The target was a bacterial RelE-family toxin from a toxin-antitoxin system.

Target sequence: MKFVLARTKKFKKSFKKLHLKDKDEAIYIDVVSKLLNGIPLDKKYKDHLLKGNTEQYKECHLKPDLLLIYRLHKNEVQLIDIGSHSELFE

Starting minibinder sequence: QLPSFRELFREIGMKRSEALRLVREASELVGNEEALIALFEPVVLPRSPDPRHAEAWKGFIIEVVRSQ

Predicted structure:
Amino acid sequence: MKFVLARTKKFKKSFKKLHLKDKDEAIYIDVVSKLLNGIPLDKKYKDHLLKGNTEQYKECHLKPDLLLIYRLHKNEVQLIDIGSHSELFE
Amino acid sequence: QLPSFRELFREIGMKRSEALRLVREASELVGNEEALIALFEPVVLPRSPDPRHAEAWKGFIIEVVRSQ
């Protein structure tokens, strides 16, 4: 339990636009808490390294179409962006 | 100065019991107060633009953690 949390301006902006409701807020809190604890995410979150990305960004699926883009660097969990597949990649 | 916790939850429109549950559950995994505060910042900001609410929320988190 030694990680610090960093969030980009882009993440904060995207998260605010989502206006997540109670259950989705709880999913966000639970998943990021596990990242901050260094616990491997459950298989259902489909956590994986983004291919072709030089920054070593990872992606996990909070929900089928709600994706969290993040990076682990040293003792820091960095939240890069969040959104639907369309919003993030198209 | 800062609103009481009762005033805070009334103003941001969030049930205190739900906030308490979320903070307690997260604090079992996140042992760093700064990380815990940062984790919840994106939850509070969309509910109120008032910086006093963000500050009172940090106090709520700290109180919950230290009371355990």

All structures and effects on binding described here came from computational prediction, and none was measured in a laboratory.

The first candidate, V43D, was predicted to be very harmful relative to the starting design. In helix 3 of the binder, V43 had made only glancing contact with target F15, E25 and I29, and with aspartate there the binder could not be placed reliably on the target. A negative charge was probably a poor match for two hydrophobic side chains and a glutamate. The starting design remained the running best.

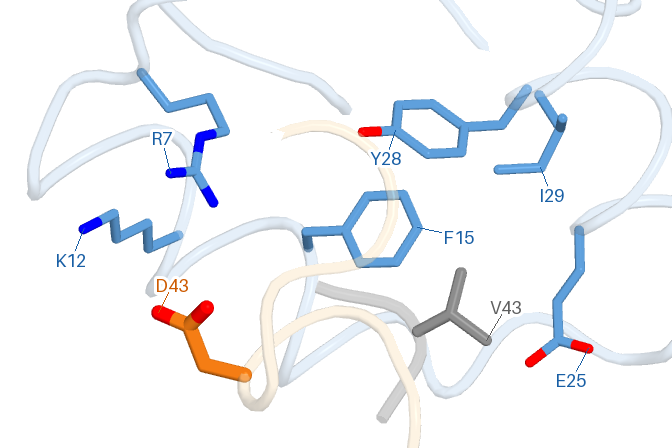
V43D overlaid on the earlier design's pose, with the old side chain in gray, the new one in orange and target residues, including F15, E25, Y28 and I29, in blue. Throughout, dashed lines are the polar contacts of just the one model drawn; the text follows the consensus of the predictions, so the two can differ.

L39Y, also in helix 3, was computed to be strongly unfavorable and was not kept. The leucine had rested against target Y28, I29 and V32 and made a backbone hydrogen bond to Y28. The tyrosine candidate had no dependable bound arrangement, so its contacts could not be read. This hydrophobic patch may have had too little room for a rigid aromatic ring.

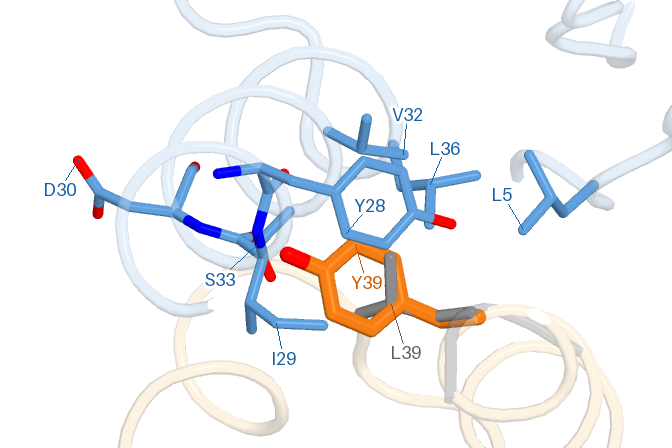
L39Y superimposed on the earlier design's pose, near target L5, Y28, I29 and V32.

The replacement A38G was predicted to be harmless but brought no gain, so alanine stayed. From helix 3, A38 had leaned on target L5 and formed a backbone hydrogen bond to target R7, whereas glycine only grazed target L5, R7 and Y28. The alanine's contacts apparently contributed little.

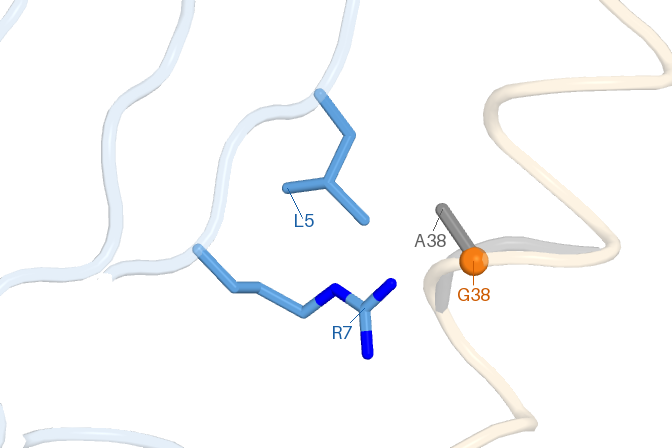
A38G beside target L5 and R7.

A35S was computed to be favorable and became the running best. The alanine, in helix 3, had lain just within reach of target F3, L5 and L36. Serine settled against target L5 and hydrogen-bonded to its backbone. Elsewhere, binder P46 gained contact with target H19, and binder A38 lost its backbone hydrogen bond to target R7. The likely benefit was a hydroxyl that could pair with the main chain of a target strand while adding little bulk.

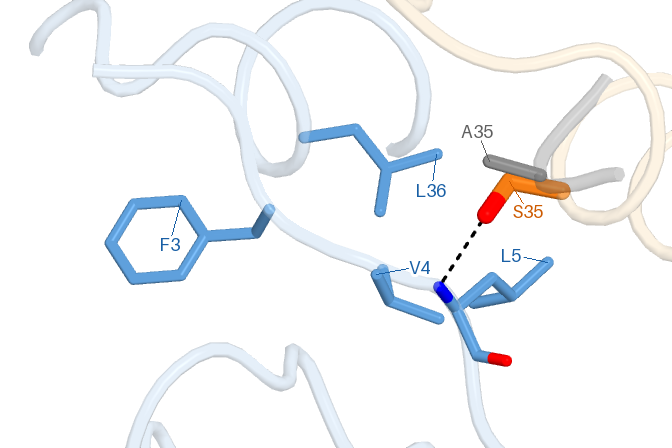
A35S with target F3, V4, L5 and L36.

Added to A35S, the helix 2 replacement E18R was predicted to be helpful. The glutamate had made no lasting contact with the target. Arginine lay against target D22, hydrogen-bonded to its backbone and formed a salt bridge with target E25, while binder R47 gained a salt bridge to target D22. Exchanging an acid for a long hydrogen-bond donor plausibly suited this acidic patch. The running best now carried E18R/A35S.

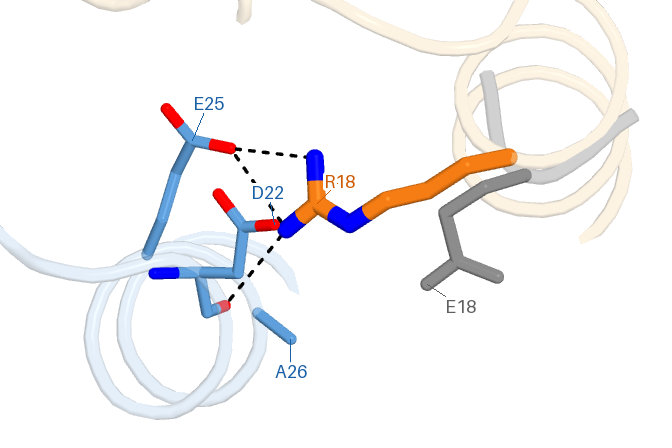
E18R with target D22, E25 and A26.

V43K was computed to be strongly unfavorable and was dropped. In the running best, the valine sat against target E25. Lysine kept that contact and added a salt bridge to it, but binder L39 lost its backbone hydrogen bond to target Y28, and binder P46 parted from target H19. Together with V43D, this suggested that the partly hydrophobic site tolerated neither charge, even when an ion pair could form.

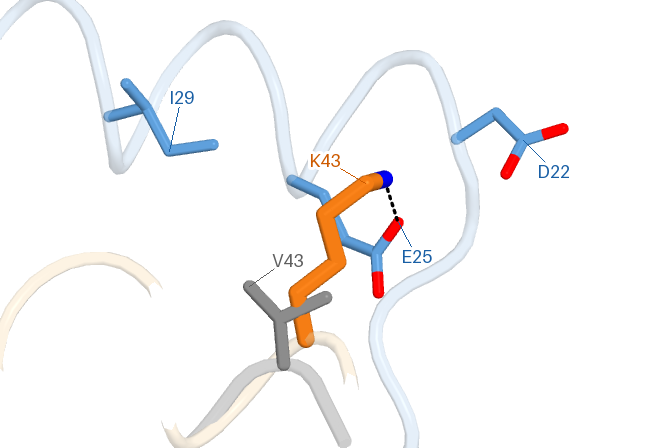
V43K with target D22, E25 and I29.

In the binder loop between helices 2 and 3, G31Y was predicted to be neutral. Glycine had scarcely reached target K2, while tyrosine lay against it, and binder L22 picked up a contact with target A26. The added packing on a flexible lysine near the end of the target chain seemed to be worth little. The running best kept G31.

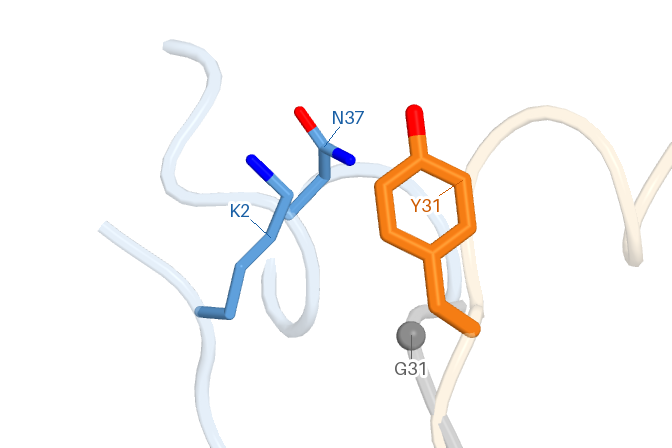
G31Y near target K2 and N37.

The candidate with L39F was predicted to be very harmful, and leucine was retained. Where L39 had fitted against target Y28, I29 and V32, phenylalanine left the binder's placement uncertain. Since phenylalanine lacks the hydroxyl of tyrosine, polarity alone could not account for both results at this position. The size and flat shape of the ring were the more likely cause.

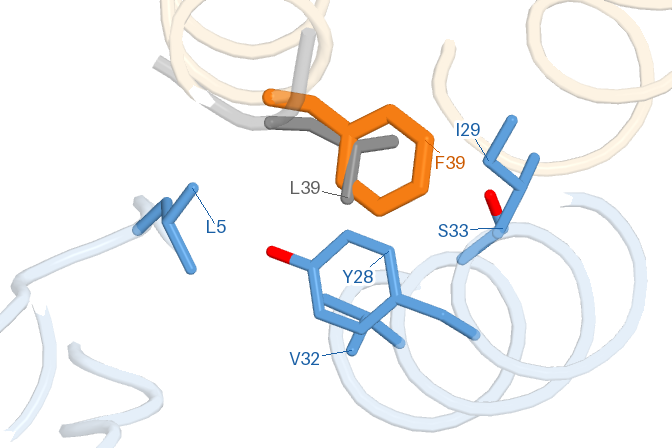
L39F overlaid on the earlier design's pose, with target L5, Y28, I29, V32 and S33.

V30Y, in the loop after helix 2, was computed to be unfavorable and was set aside. Valine had nestled against target S33 and L36. Tyrosine spread across target K2, F3, L36 and N37 and hydrogen-bonded to the F3 backbone, and binder A38 gained contact with target R7. However, position 30 no longer met target S33, and neighboring binder L29 lost its packing against target S33 and N37. The larger side chain may have gained its reach at the expense of the fit along that target helix.

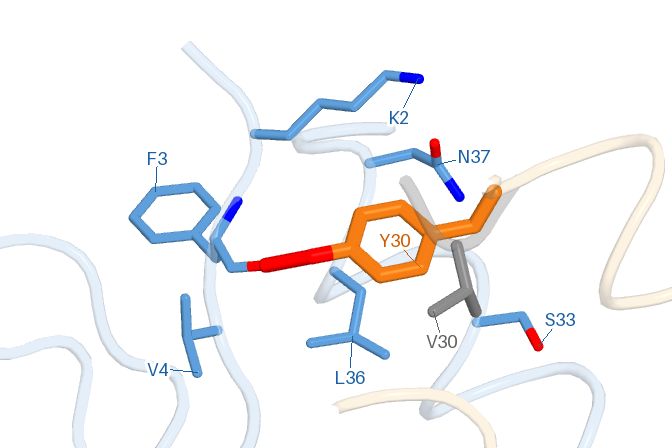
V30Y among target K2, F3, S33, L36 and N37.

For L29Y, in helix 2, the computed effect was neutral, leaving the running best unchanged. Both side chains lay against target S33, K34 and N37. Tyrosine also reached target I39, but the backbone hydrogen bond to target N37 disappeared, as did the contact between binder P46 and target H19. This position appeared to have room for a ring, with gains and losses roughly cancelling.

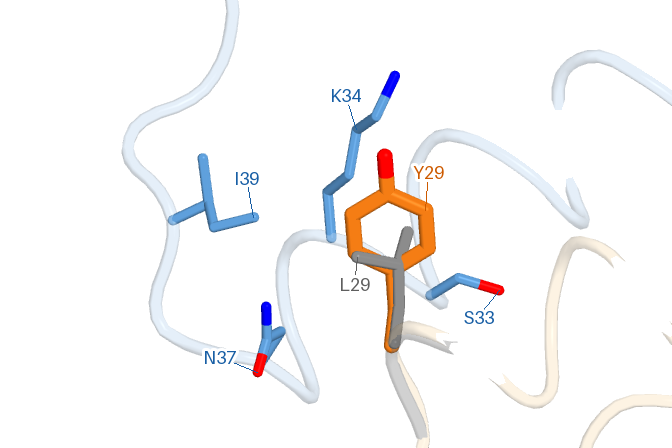
L29Y with target S33, K34, N37 and I39.

R18Y was predicted to be harmless, though no improvement, so arginine stayed. Tyrosine preserved the hydrogen bond to the backbone of target D22 and replaced the salt bridge to target E25 with a hydrogen bond and packing. Binder L22 gained contact with target A26, while binder V43 lost contact with target E25 and binder R47 lost its salt bridge to target D22. The earlier benefit at position 18 therefore probably owed more to hydrogen bonding, or to removing the glutamate, than to positive charge itself.

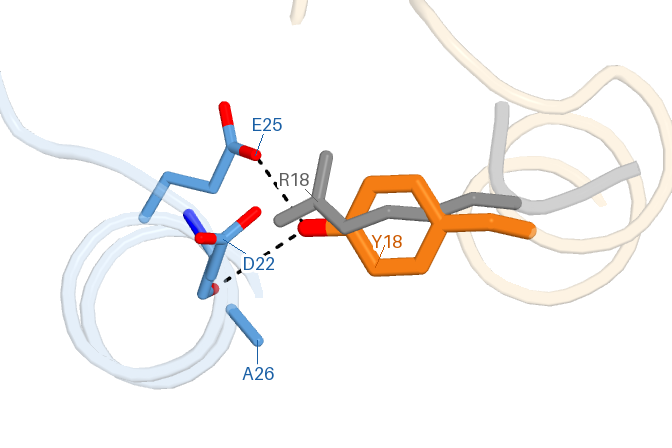
R18Y beside target D22, E25 and A26.

The replacement V43I was computed to be neutral and was not carried forward. Valine had rested on target E25, and isoleucine extended this to target F15, Y28 and I29. Binder L22 also met target A26, while binder P46 lost target H19. Unlike the two charged residues, a second branched hydrophobic residue seemed to suit the site, although its wider contact brought no predicted advantage.

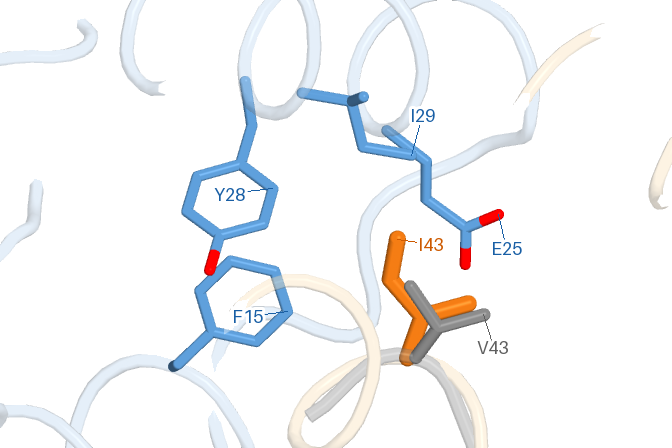
V43I among target F15, E25, Y28 and I29.

F40V, in helix 3, was predicted to be very harmful and was discarded. Phenylalanine had pressed against target I29, but valine held no stable contact with the target, and the binder shifted. Binder V43 gained contacts with target Y28 and I29, and binder R47 with target K16. Meanwhile, binder R18 lost its hydrogen bond to the target D22 backbone, and binder L29 and A38 lost their packing against target N37 and L5, respectively. These widespread changes suggested that the large ring helped set the position of the whole binder.

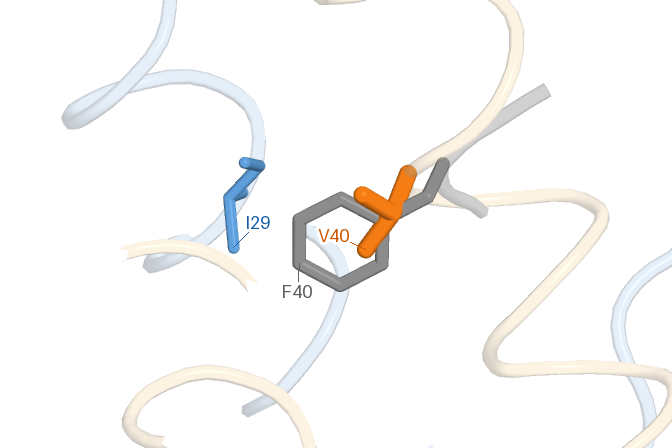
F40V next to target I29.

The loop replacement N32V was computed to be strongly unfavorable, and the running best kept its asparagine. N32 had only brushed target F3 and V4, yet the valine candidate yielded no trustworthy model of the complex. The contacts did not explain this. One possibility was that the binder loop needed a backbone conformation accessible to asparagine but difficult for a beta-branched residue.

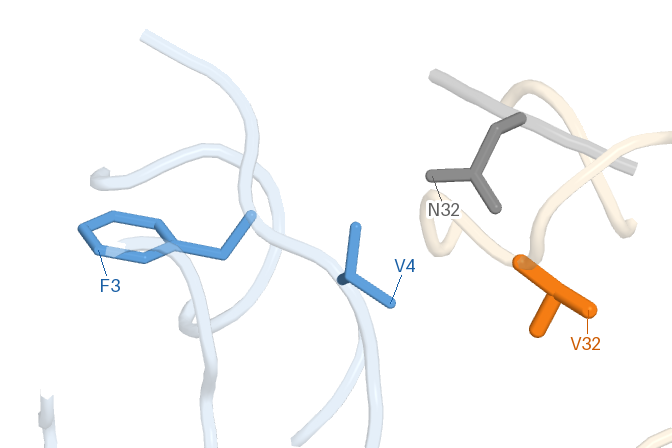
N32V superimposed on the earlier design's pose, near target F3 and V4.

Reversing a charge in helix 3 with R47D was predicted to be harmless, without displacing the running best. Arginine had formed salt bridges with target D22 and E25, whereas aspartate lay against target K16. Binder P42 gained a backbone hydrogen bond to that lysine, and binder V43 gained target F15 and Y28. Binder A38 and P46 lost their packing against target L5 and H19, respectively. The salt bridges seemed replaceable, perhaps because the target offered neighbors of both charges here.

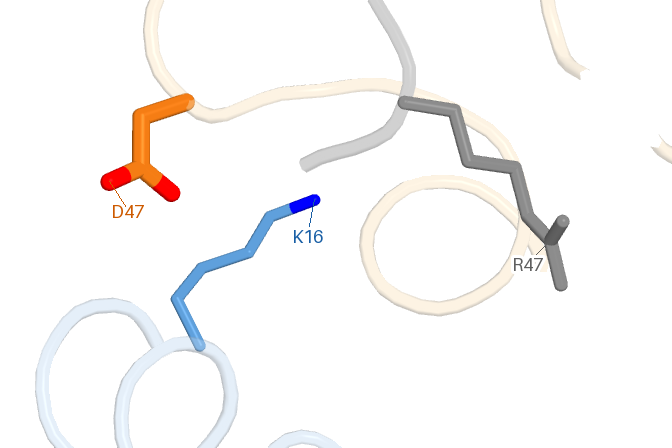
R47D and target K16, with the old binder overlaid on the new pose.

P46S was computed to be favorable, giving a running best of E18R/A35S/P46S. The proline, in helix 3, had touched target H19. Serine lay against target F15 instead, and binder V43 gained contacts with target F15, Y28 and I29. Removing the rigid proline may have let this part of the helix settle more comfortably onto the hydrophobic patch. The added contacts were probably not the whole explanation, since V43I had made similar ones without benefit.

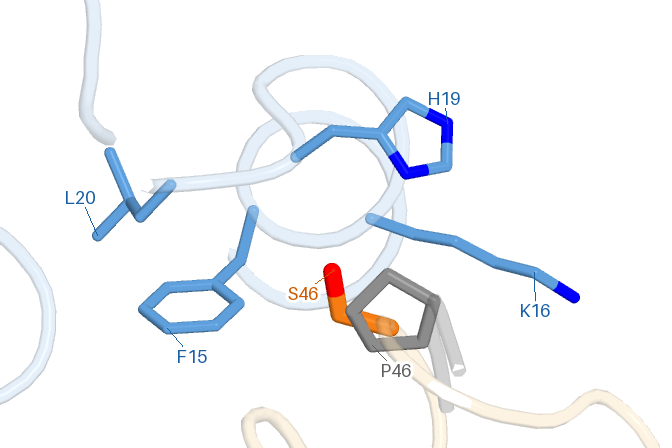
P46S with target F15, K16, H19 and L20.

L45V was predicted to be neutral and was not adopted. The leucine, in helix 3, had only skimmed target K16, and valine made firmer contact with it. Closer packing against this flexible lysine apparently mattered little.

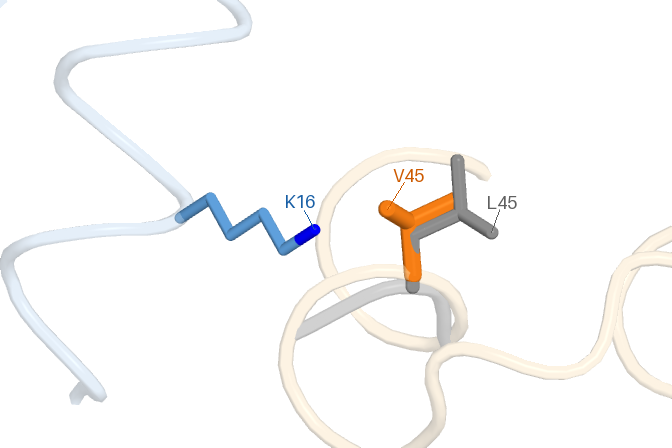
L45V beside target K16.

The best design overall carried E18R/A35S/P46S. It was computed to be far more favorable than the starting design, and its interface was predicted with confidence.

Final minibinder sequence: QLPSFRELFREIGMKRSRALRLVREASELVGNEESLIALFEPVVLSRSPDPRHAEAWKGFIIEVVRSQ

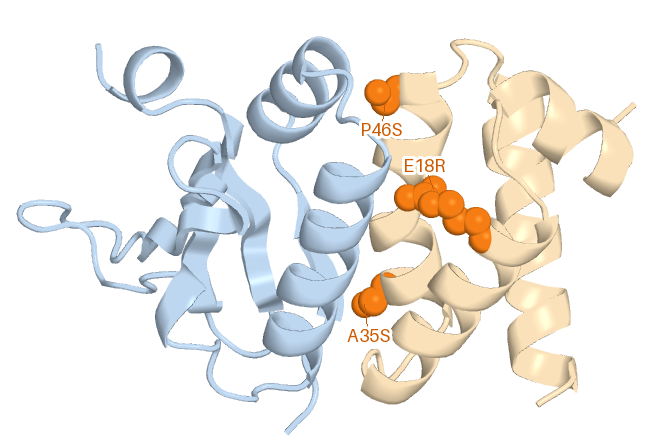
The final complex, with the target in pale blue, the binder in pale orange and the side chains changed by E18R/A35S/P46S as orange spheres.

Against this target, the predictions favored a closely fitted hydrophobic center on binder helix 3. This meant leucine at 39 against target L5, Y28, I29 and V32, a large residue such as phenylalanine at 40 against target I29, and valine or isoleucine at 43 against target F15, E25, Y28 and I29. Binder L29 and V30 extended the interface along target S33, K34, L36 and N37, with tyrosine also tolerated at 29. Around this center, the predictions preferred serine at binder position 35 to bond with the target L5 backbone, a long hydrogen-bond donor such as arginine or tyrosine at 18 facing target D22 and E25, and serine over proline at 46 beside target F15.

Extra contact from binder positions 31 and 45 offered no predicted gain, and positions 38 and 47 tolerated the replacements tried. The binder changes that the predictions argued against were aromatic rings at 39, either charge at 43, shrinking F40 to valine, enlarging V30 to tyrosine and replacing the loop residue N32 with valine.